# Side-chain preferences of a minibinder against an AsnC/Lrp ligand-binding domain

A phenylalanine lies among aliphatic side chains on a β-sheet of the target, an AsnC/Lrp ligand-binding domain-containing transcription regulator from Thermococcus. An 88-residue helical minibinder is modelled across this patch and its charged border. All structures and effects on binding described here are computed, and none has been measured.

Target sequence: MKVILFISVLEEKVSEIEEQLWKRGLIEEIHQIRGDPNIVAVVNVEDEGSLRDFTLEISRMKCVYSVRIYPVAEYHTKEEPKEYWNSRQQIWVY

Starting binder sequence: SERGDRERMARRANRIVGEYLKRMDPSEPIAQDFLGALRGFQAALRRAEAAEGESEEARRRAAQEVNDAFKRFLIIAKVYGRVLERRQ

Co-folded model of the target and the binder:
Amino acid sequence: MKVILFISVLEEKVSEIEEQLWKRGLIEEIHQIRGDPNIVAVVNVEDEGSLRDFTLEISRMKCVYSVRIYPVAEYHTKEEPKEYWNSRQQIWVY
Amino acid sequence: SERGDRERMARRANRIVGEYLKRMDPSEPIAQDFLGALRGFQAALRRAEAAEGESEEARRRAAQEVNDAFKRFLIIAKVYGRVLERRQ
């Protein structure tokens, strides 16, 4: 199963944590970005149990203070009033 | 020019947002992260526009903030797009 992780790490440890994660062999892609979160990863895990174990391991790493998990597989909520949101969203063009 | 670069980035961001809005559920946490990244880019653009009448150092700093916010937006949009593709 494929999931996206948004990881928040102390700024001075971002490269170290990225390297540790990359060595695990589960990472399909990983990116450092400025801000919070500051690491974005796409990972492949066997099942939900493996996902739980991996994300718990990450959340317990020193200097990691947040992990958000977004499954790539199907996840639907009732759709929403995109029309109201879209018609009120200010999207500008220069 | 710096202004021309900002205009090109904004046009690209608008195209991405227009495509994603067709399929987005804005109540989803990942959609909220995407919209947050968009708002951060918009704010950087506003600060860069305000900096046009200021020192060269202020303009360069604002331009760098735009580049950083745009790169962040593009990466978050890329991974969100993978989610949207799988949900069709």
């Amino acid at each position: 199963m494929k999931v996206i992780l948004f990881i928040s790490v102390l700024e001075e440890k971002v490269s170290e944590i990225e390297e540790q994660l990359w060595k695990r062999g589960l990472i399909e892609e990983i990116h450092q970005i400025r801000g919070d979160p500051n690491i974005v990863a796409v990972v492949n895990v066997e099942d939900e149990g493996s996902l739980r174990d991996f994300t718990l391991e990450i959340s317990r790493m020193k200097c990691v203070y947040s992990v958000r998990i977004y499954p790539v597989a199907e996840y639907h909520t009732k759709e929403e009033p995109k029309e109201y949101w879209n018609s009120r969203q200010q999207i500008w063009v220069y | 020019s710096e202004r021309g670069d900002r205009e090109r980035m904004a046009r690209r961001a608008n195209r991405i947002v227009g495509e994603y809005l067709k399929r987005m559920d804005p109540s989803e946490p990942i959609a909220q992260d995407f919209l947050g990244a968009l708002r951060g880019f918009q704010a950087a653009l506003r600060r860069a526009e305000a900096a046009e009448g200021e020192s060269e150092e202020a303009r360069r700093r604002a331009a760098q903030e735009v580049n950083d916010a745009f790169k962040r937006f593009l990466i978050i949009a890329k991974v969100y797009g993978r989610v949207l593709e799988r949900r069709q």

Each variant is made from, and compared with, the best design so far, called the template.

## The start of helix 2 and the target's Arg34 loop

S27Q/P29Y replaces binder Ser27, a loop residue without steady target contact, and Pro29, which rests against target Tyr70. The variant ranks far lower and yields no reliable pose. Proline may help to shape the start of helix 2, although the two substitutions cannot be separated.

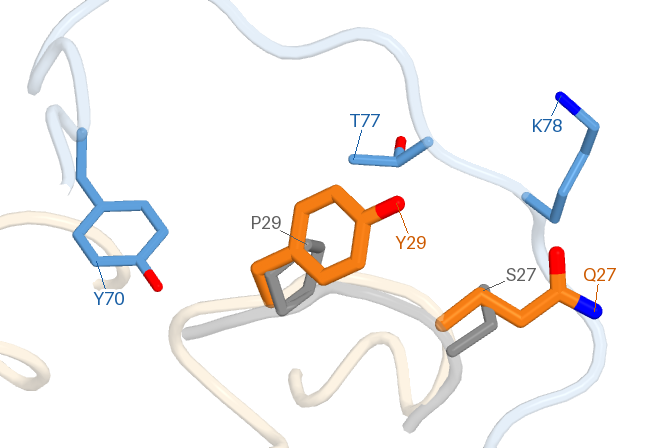
S27Q/P29Y near target Tyr70, Thr77 and Lys78, with old side chains in gray, new ones in orange and target residues in blue. Here and below, any dashes link polar atoms that lie close in one sampled model; a bond that most other predictions lack is treated as absent in the text.

In helix 3, D68W replaces an aspartate that lies against target Arg34 and forms a salt bridge with it. This variant greatly outperforms the start in silico and becomes the template. Trp68 also lies against that arginine, suggesting that a broad ring, capable of cation–π interaction, serves better than an exposed ion pair. Elsewhere, binder Asn14 and Leu38 gain packing with target Trp92 and Ile91, while binder Glu28 leaves target Tyr75.

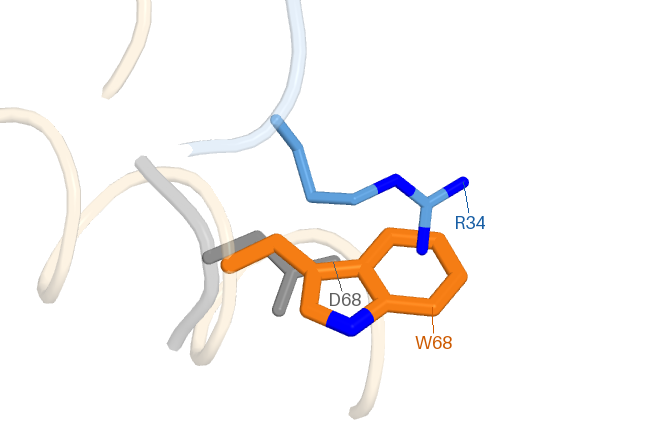
D68W beside target Arg34.

W68Q/R72Y exchanges that tryptophan together with binder Arg72, which contacts target Ile33 and hydrogen-bonds to the backbone of Arg34, Asp36 and Pro37. It ranks far lower, and its placement is uncertain, plausibly because two holds on the same target loop are altered at once.

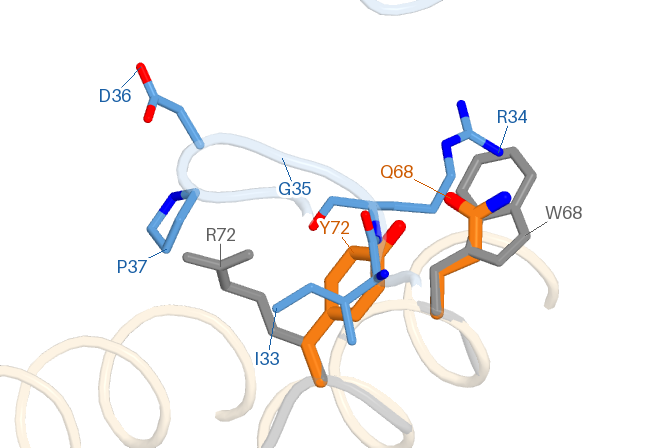
W68Q/R72Y laid onto the template's pose, with target Ile33 to Pro37.

R72E changes only the loop-contacting arginine, reversing its charge. The variant underperforms heavily in silico. No dependable complex emerges, probably because glutamate cannot donate hydrogen bonds to backbone carbonyls as arginine does.

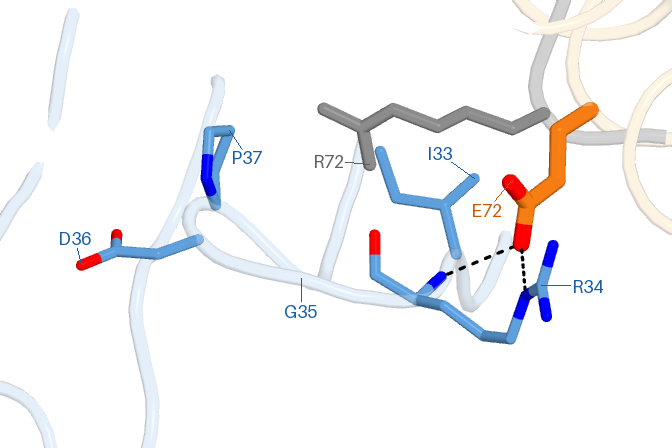
R72E beside target Ile33, Arg34, Asp36 and Pro37.

## The sheet face and its acidic edge

Binder Ile76 sits against target Phe6 and Ile33, and I76L replaces it with its isomer. The result ranks lower. Leucine only grazes target Phe6, Ile33 and Val40, and binder Arg72 loses its bond to target Asp36, so side-chain shape appears to matter even when hydrophobicity is preserved.

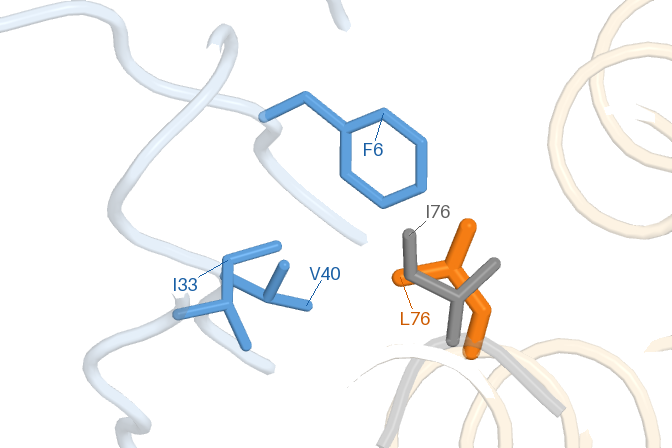
I76L with target Phe6, Ile33 and Val40.

I30E introduces a carboxylate where binder Ile30, in helix 2, meets target Tyr70. The ranking drops steeply, and the binder cannot be placed with confidence. The cost of stripping water from a charge beside an aromatic ring is a likely cause.

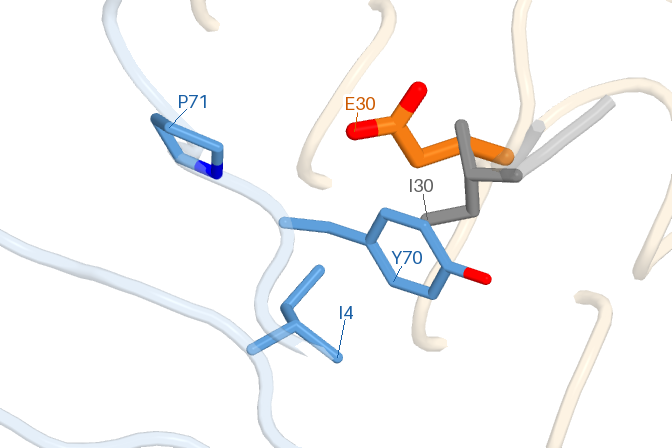
I30E laid onto the template's pose, with target Ile4, Tyr70 and Pro71.

P29M/I75Q alters the binder proline next to target Tyr70 and binder Ile75, which covers target His31, Ile33 and Val40. It ranks far below the template, without a credible pose. A polar amide may suit that patch poorly, but loss of the proline could also be responsible.

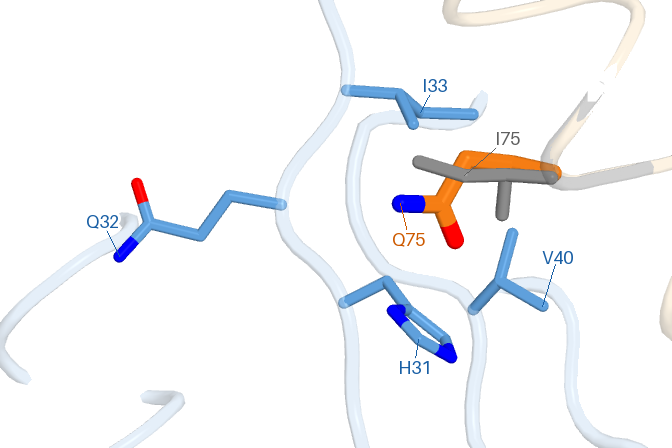
I75Q laid onto the template's pose, with target His31, Ile33 and Val40.

R82Y replaces a helix 3 arginine that forms salt bridges with target Glu28 and Glu29 while lying near the positive target Lys2. The variant ranks far higher, making D68W/R82Y the template. Tyr82 hydrogen-bonds to target Glu29 and fits against both that residue and Val42. It probably gains by adding nonpolar contact and removing repulsion while retaining a polar link.

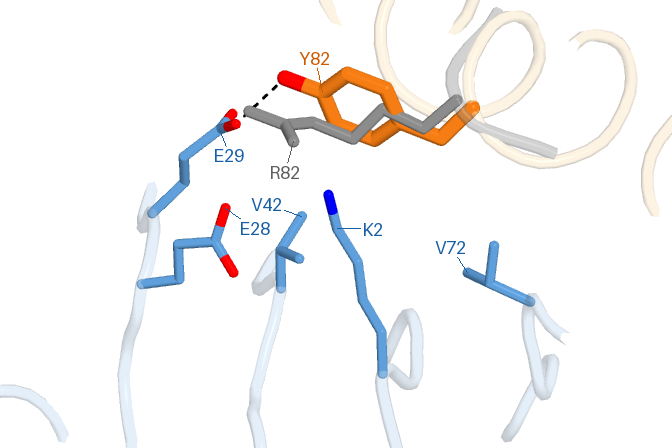
R82Y among target Lys2, Glu28, Glu29 and Val42.

K78L/V79K changes binder Lys78, a salt-bridge partner of target Glu29, and binder Val79, which nestles among target Ile4, Phe6 and Val40. The pair underperforms by a wide margin in silico and gives no trustworthy pose. Either the lost ion pair or a charge in the hydrophobic cluster could account for this.

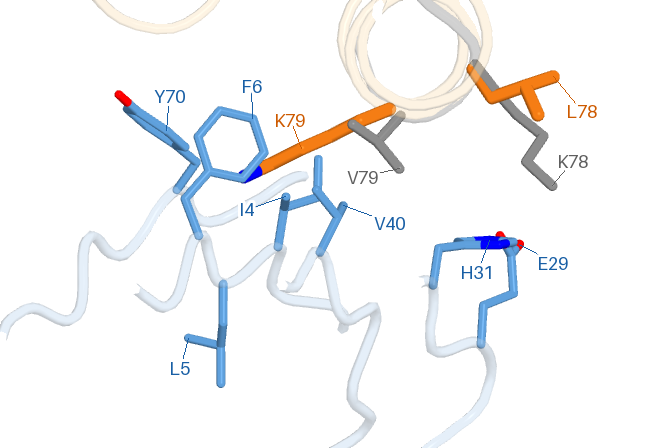
K78L/V79K laid onto the template's pose, with target Ile4, Phe6, Glu29 and Val40.

I30L puts leucine in place of the binder isoleucine facing target Tyr70. The ranking is essentially unchanged, and the template keeps Ile30. Leucine reaches target Phe6 as well as Tyr70, suggesting that this position accepts more than one aliphatic shape.

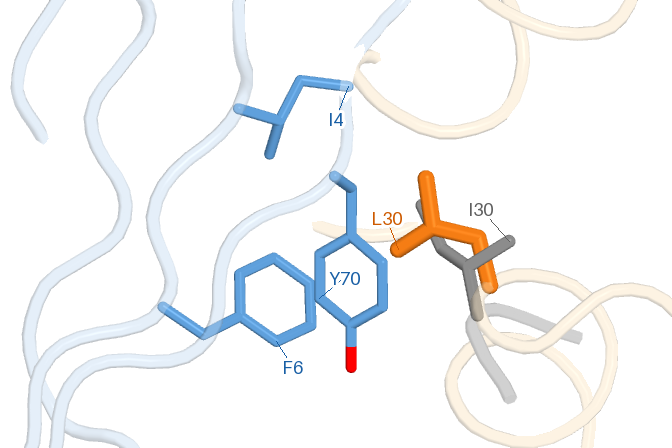
I30L with target Ile4, Phe6 and Tyr70.

Y82E substitutes glutamate for the binder tyrosine contacting target Glu29 and Val42. It ranks far lower. Glu82 pairs with target Lys2 but approaches the like charge of Glu29 and lacks the ring's packing. With both charges present on this part of the target, arginine and glutamate each seem to meet a repulsion that tyrosine avoids.

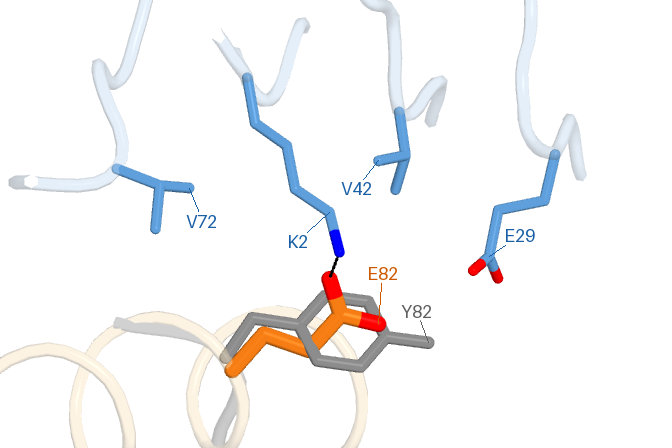
Y82E among target Lys2, Glu29 and Val42.

## Around the central patch and out to helix 1

R72E is now made on the template carrying Tyr82, again replacing the arginine bonded to the target's loop backbone. Once more it ranks far lower. Here Glu72 is modelled touching target Ile33 and forming a salt bridge and a backbone hydrogen bond with target Arg34, which also pairs with binder Glu65. However, the bonds to target Asp36 and Pro37 disappear, and binder Ile76 loses target Ile33. New ion pairs apparently cannot replace the wider backbone network.

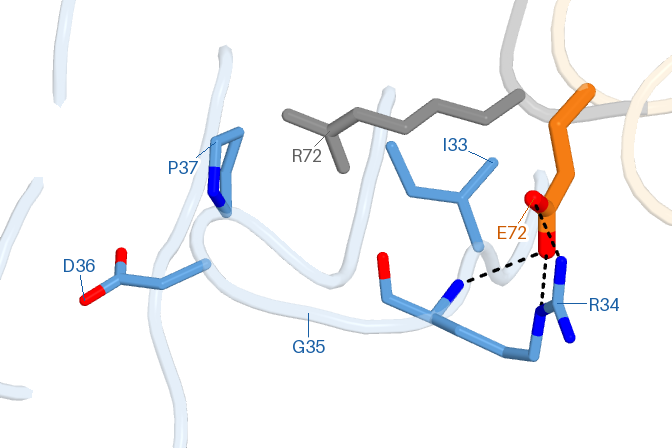
R72E with target Ile33 to Pro37.

I30N places a small neutral amide at the binder's isoleucine contact with target Tyr70. A large fall in rank follows. Asn30 still touches the tyrosine, but binder Arg72 loses its bond to target Asp36 and binder Ile76 parts from target Phe6. Together with the glutamate and leucine variants, this suggests that a nonpolar residue here helps to seat helix 3 as well.

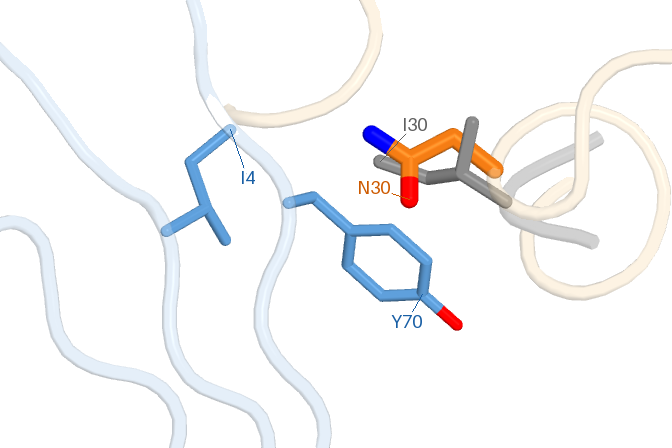
I30N beside target Ile4 and Tyr70.

K22E reverses the charge of binder Lys22, a helix 1 residue with no persistent target partner. The variant ranks about level and is not retained. Glu22 likewise makes no steady contact, which probably explains the tolerance, although binder Glu28 now meets target Thr77.

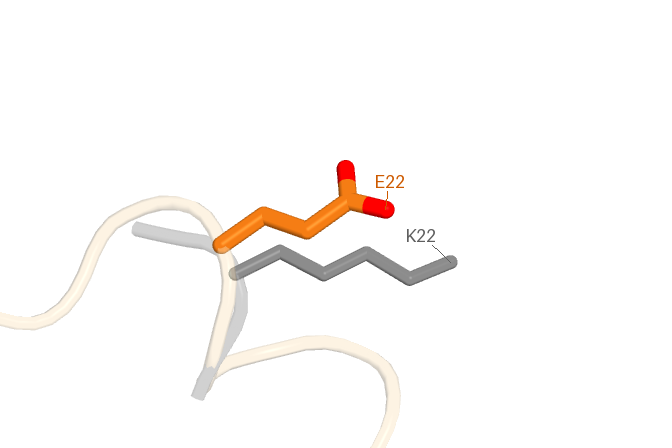
K22E with the old binder laid onto the new pose and no target residue close enough to draw.

D33W replaces a helix 2 aspartate that touches target Phe6, pairs with Arg68 and hydrogen-bonds to Tyr70. It strongly underperforms the template in silico. Trp33 contacts target Phe6, Ile33, Pro37 and Val40, but the pose shifts and, among other rearrangements, binder Arg72 loses its bonds to target Asp36 and Pro37. The bulky ring seems to sacrifice both the aspartate's polar interactions and part of the neighbouring network.

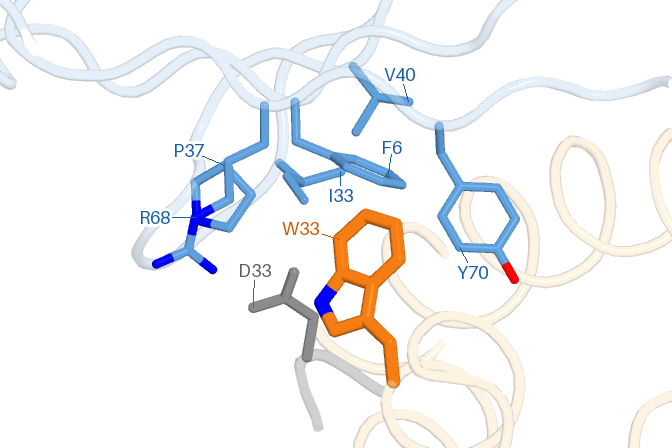
D33W among target Phe6, Ile33, Pro37, Val40, Arg68 and Tyr70.

R23W installs tryptophan at binder Arg23, which has no lasting target contact from helix 1. The rank is much the same, so the template stands. Trp23 merely brushes target Lys82, and binder Leu21 gains contact with target Asn86; these peripheral additions appear to count for little.

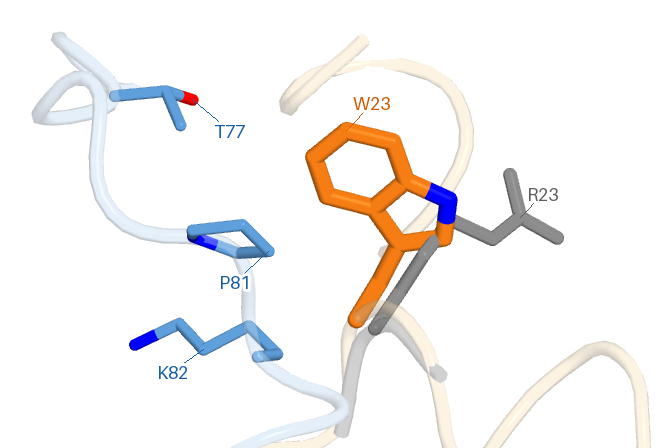
R23W near target Thr77, Pro81 and Lys82.

## Helix 3 along the sheet

V79Q changes only the binder valine lodged among target Ile4, Phe6 and Val40. The variant ranks far lower, with no well-defined placement. As with the earlier lysine, a longer, polar side chain is probably ill suited to this nonpolar cluster.

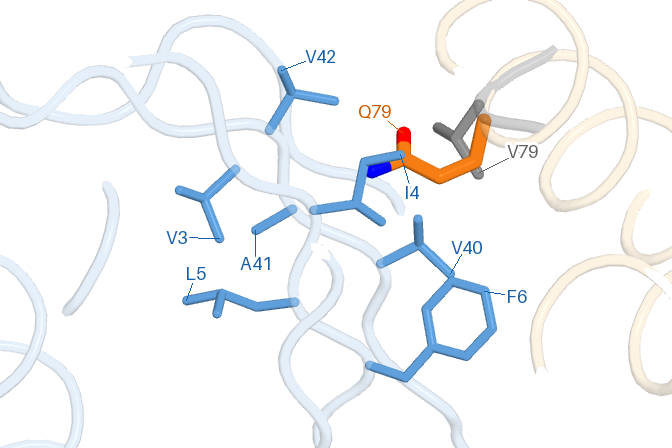
V79Q laid onto the template's pose, with target Ile4, Phe6 and Val40.

I75V/R86A shortens binder Ile75, over target His31, Ile33 and Val40, and binder Arg86, against target Val72. The pair ranks higher and is carried forward. Both smaller residues keep their partners as the pose shifts; binder Pro29 gains target Tyr94, and binder Leu38 loses target Ile91. Reduced bulk may let the helix settle more comfortably, but neither substitution can be credited alone.

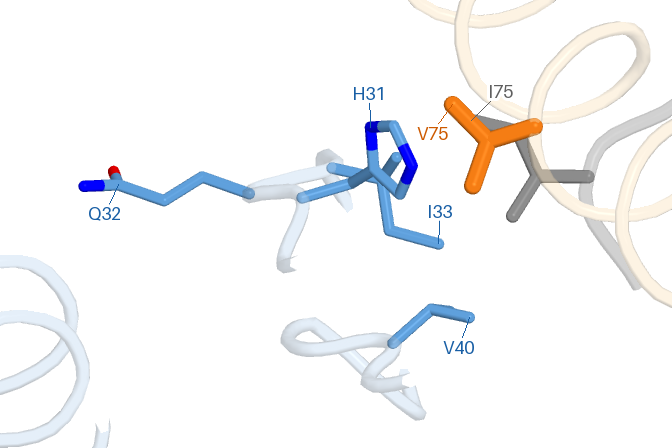
I75V with target His31, Gln32, Ile33 and Val40.

## The interface as a whole

The best design overall carries D68W/I75V/R82Y/R86A. It ranks far higher than the start, and its interface is predicted with confidence.

Final binder sequence: SERGDRERMARRANRIVGEYLKRMDPSEPIAQDFLGALRGFQAALRRAEAAEGESEEARRRAAQEVNWAFKRFLVIAKVYGYVLEARQ

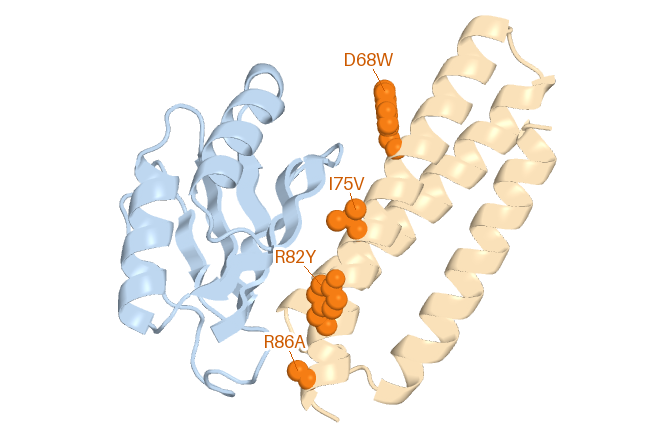
The final complex, with the target in pale blue, the binder in pale orange and side chains that differ from the start as orange spheres.

The predictions favor an interface carried by binder helices 2 and 3, with aliphatic residues over the target's sheet: isoleucine or leucine at 30, isoleucine at 76, valine at 79, and valine at 75 in combination with alanine at 86. At the margins they favor aromatics, with binder Trp68 against target Arg34 and binder Tyr82 against target Glu29 and Val42.

The preferred polar contacts are specific, with binder Arg72 bonding to the target's loop backbone and binder Asp33 engaging target Arg68 and Tyr70. Binder Pro29 and Lys78 are reasonable to keep, though neither is tested alone. Predicted binding is best preserved by avoiding polar side chains at binder positions 30 and 79, glutamate at 72, either charge at 82, and a bulky ring at 33.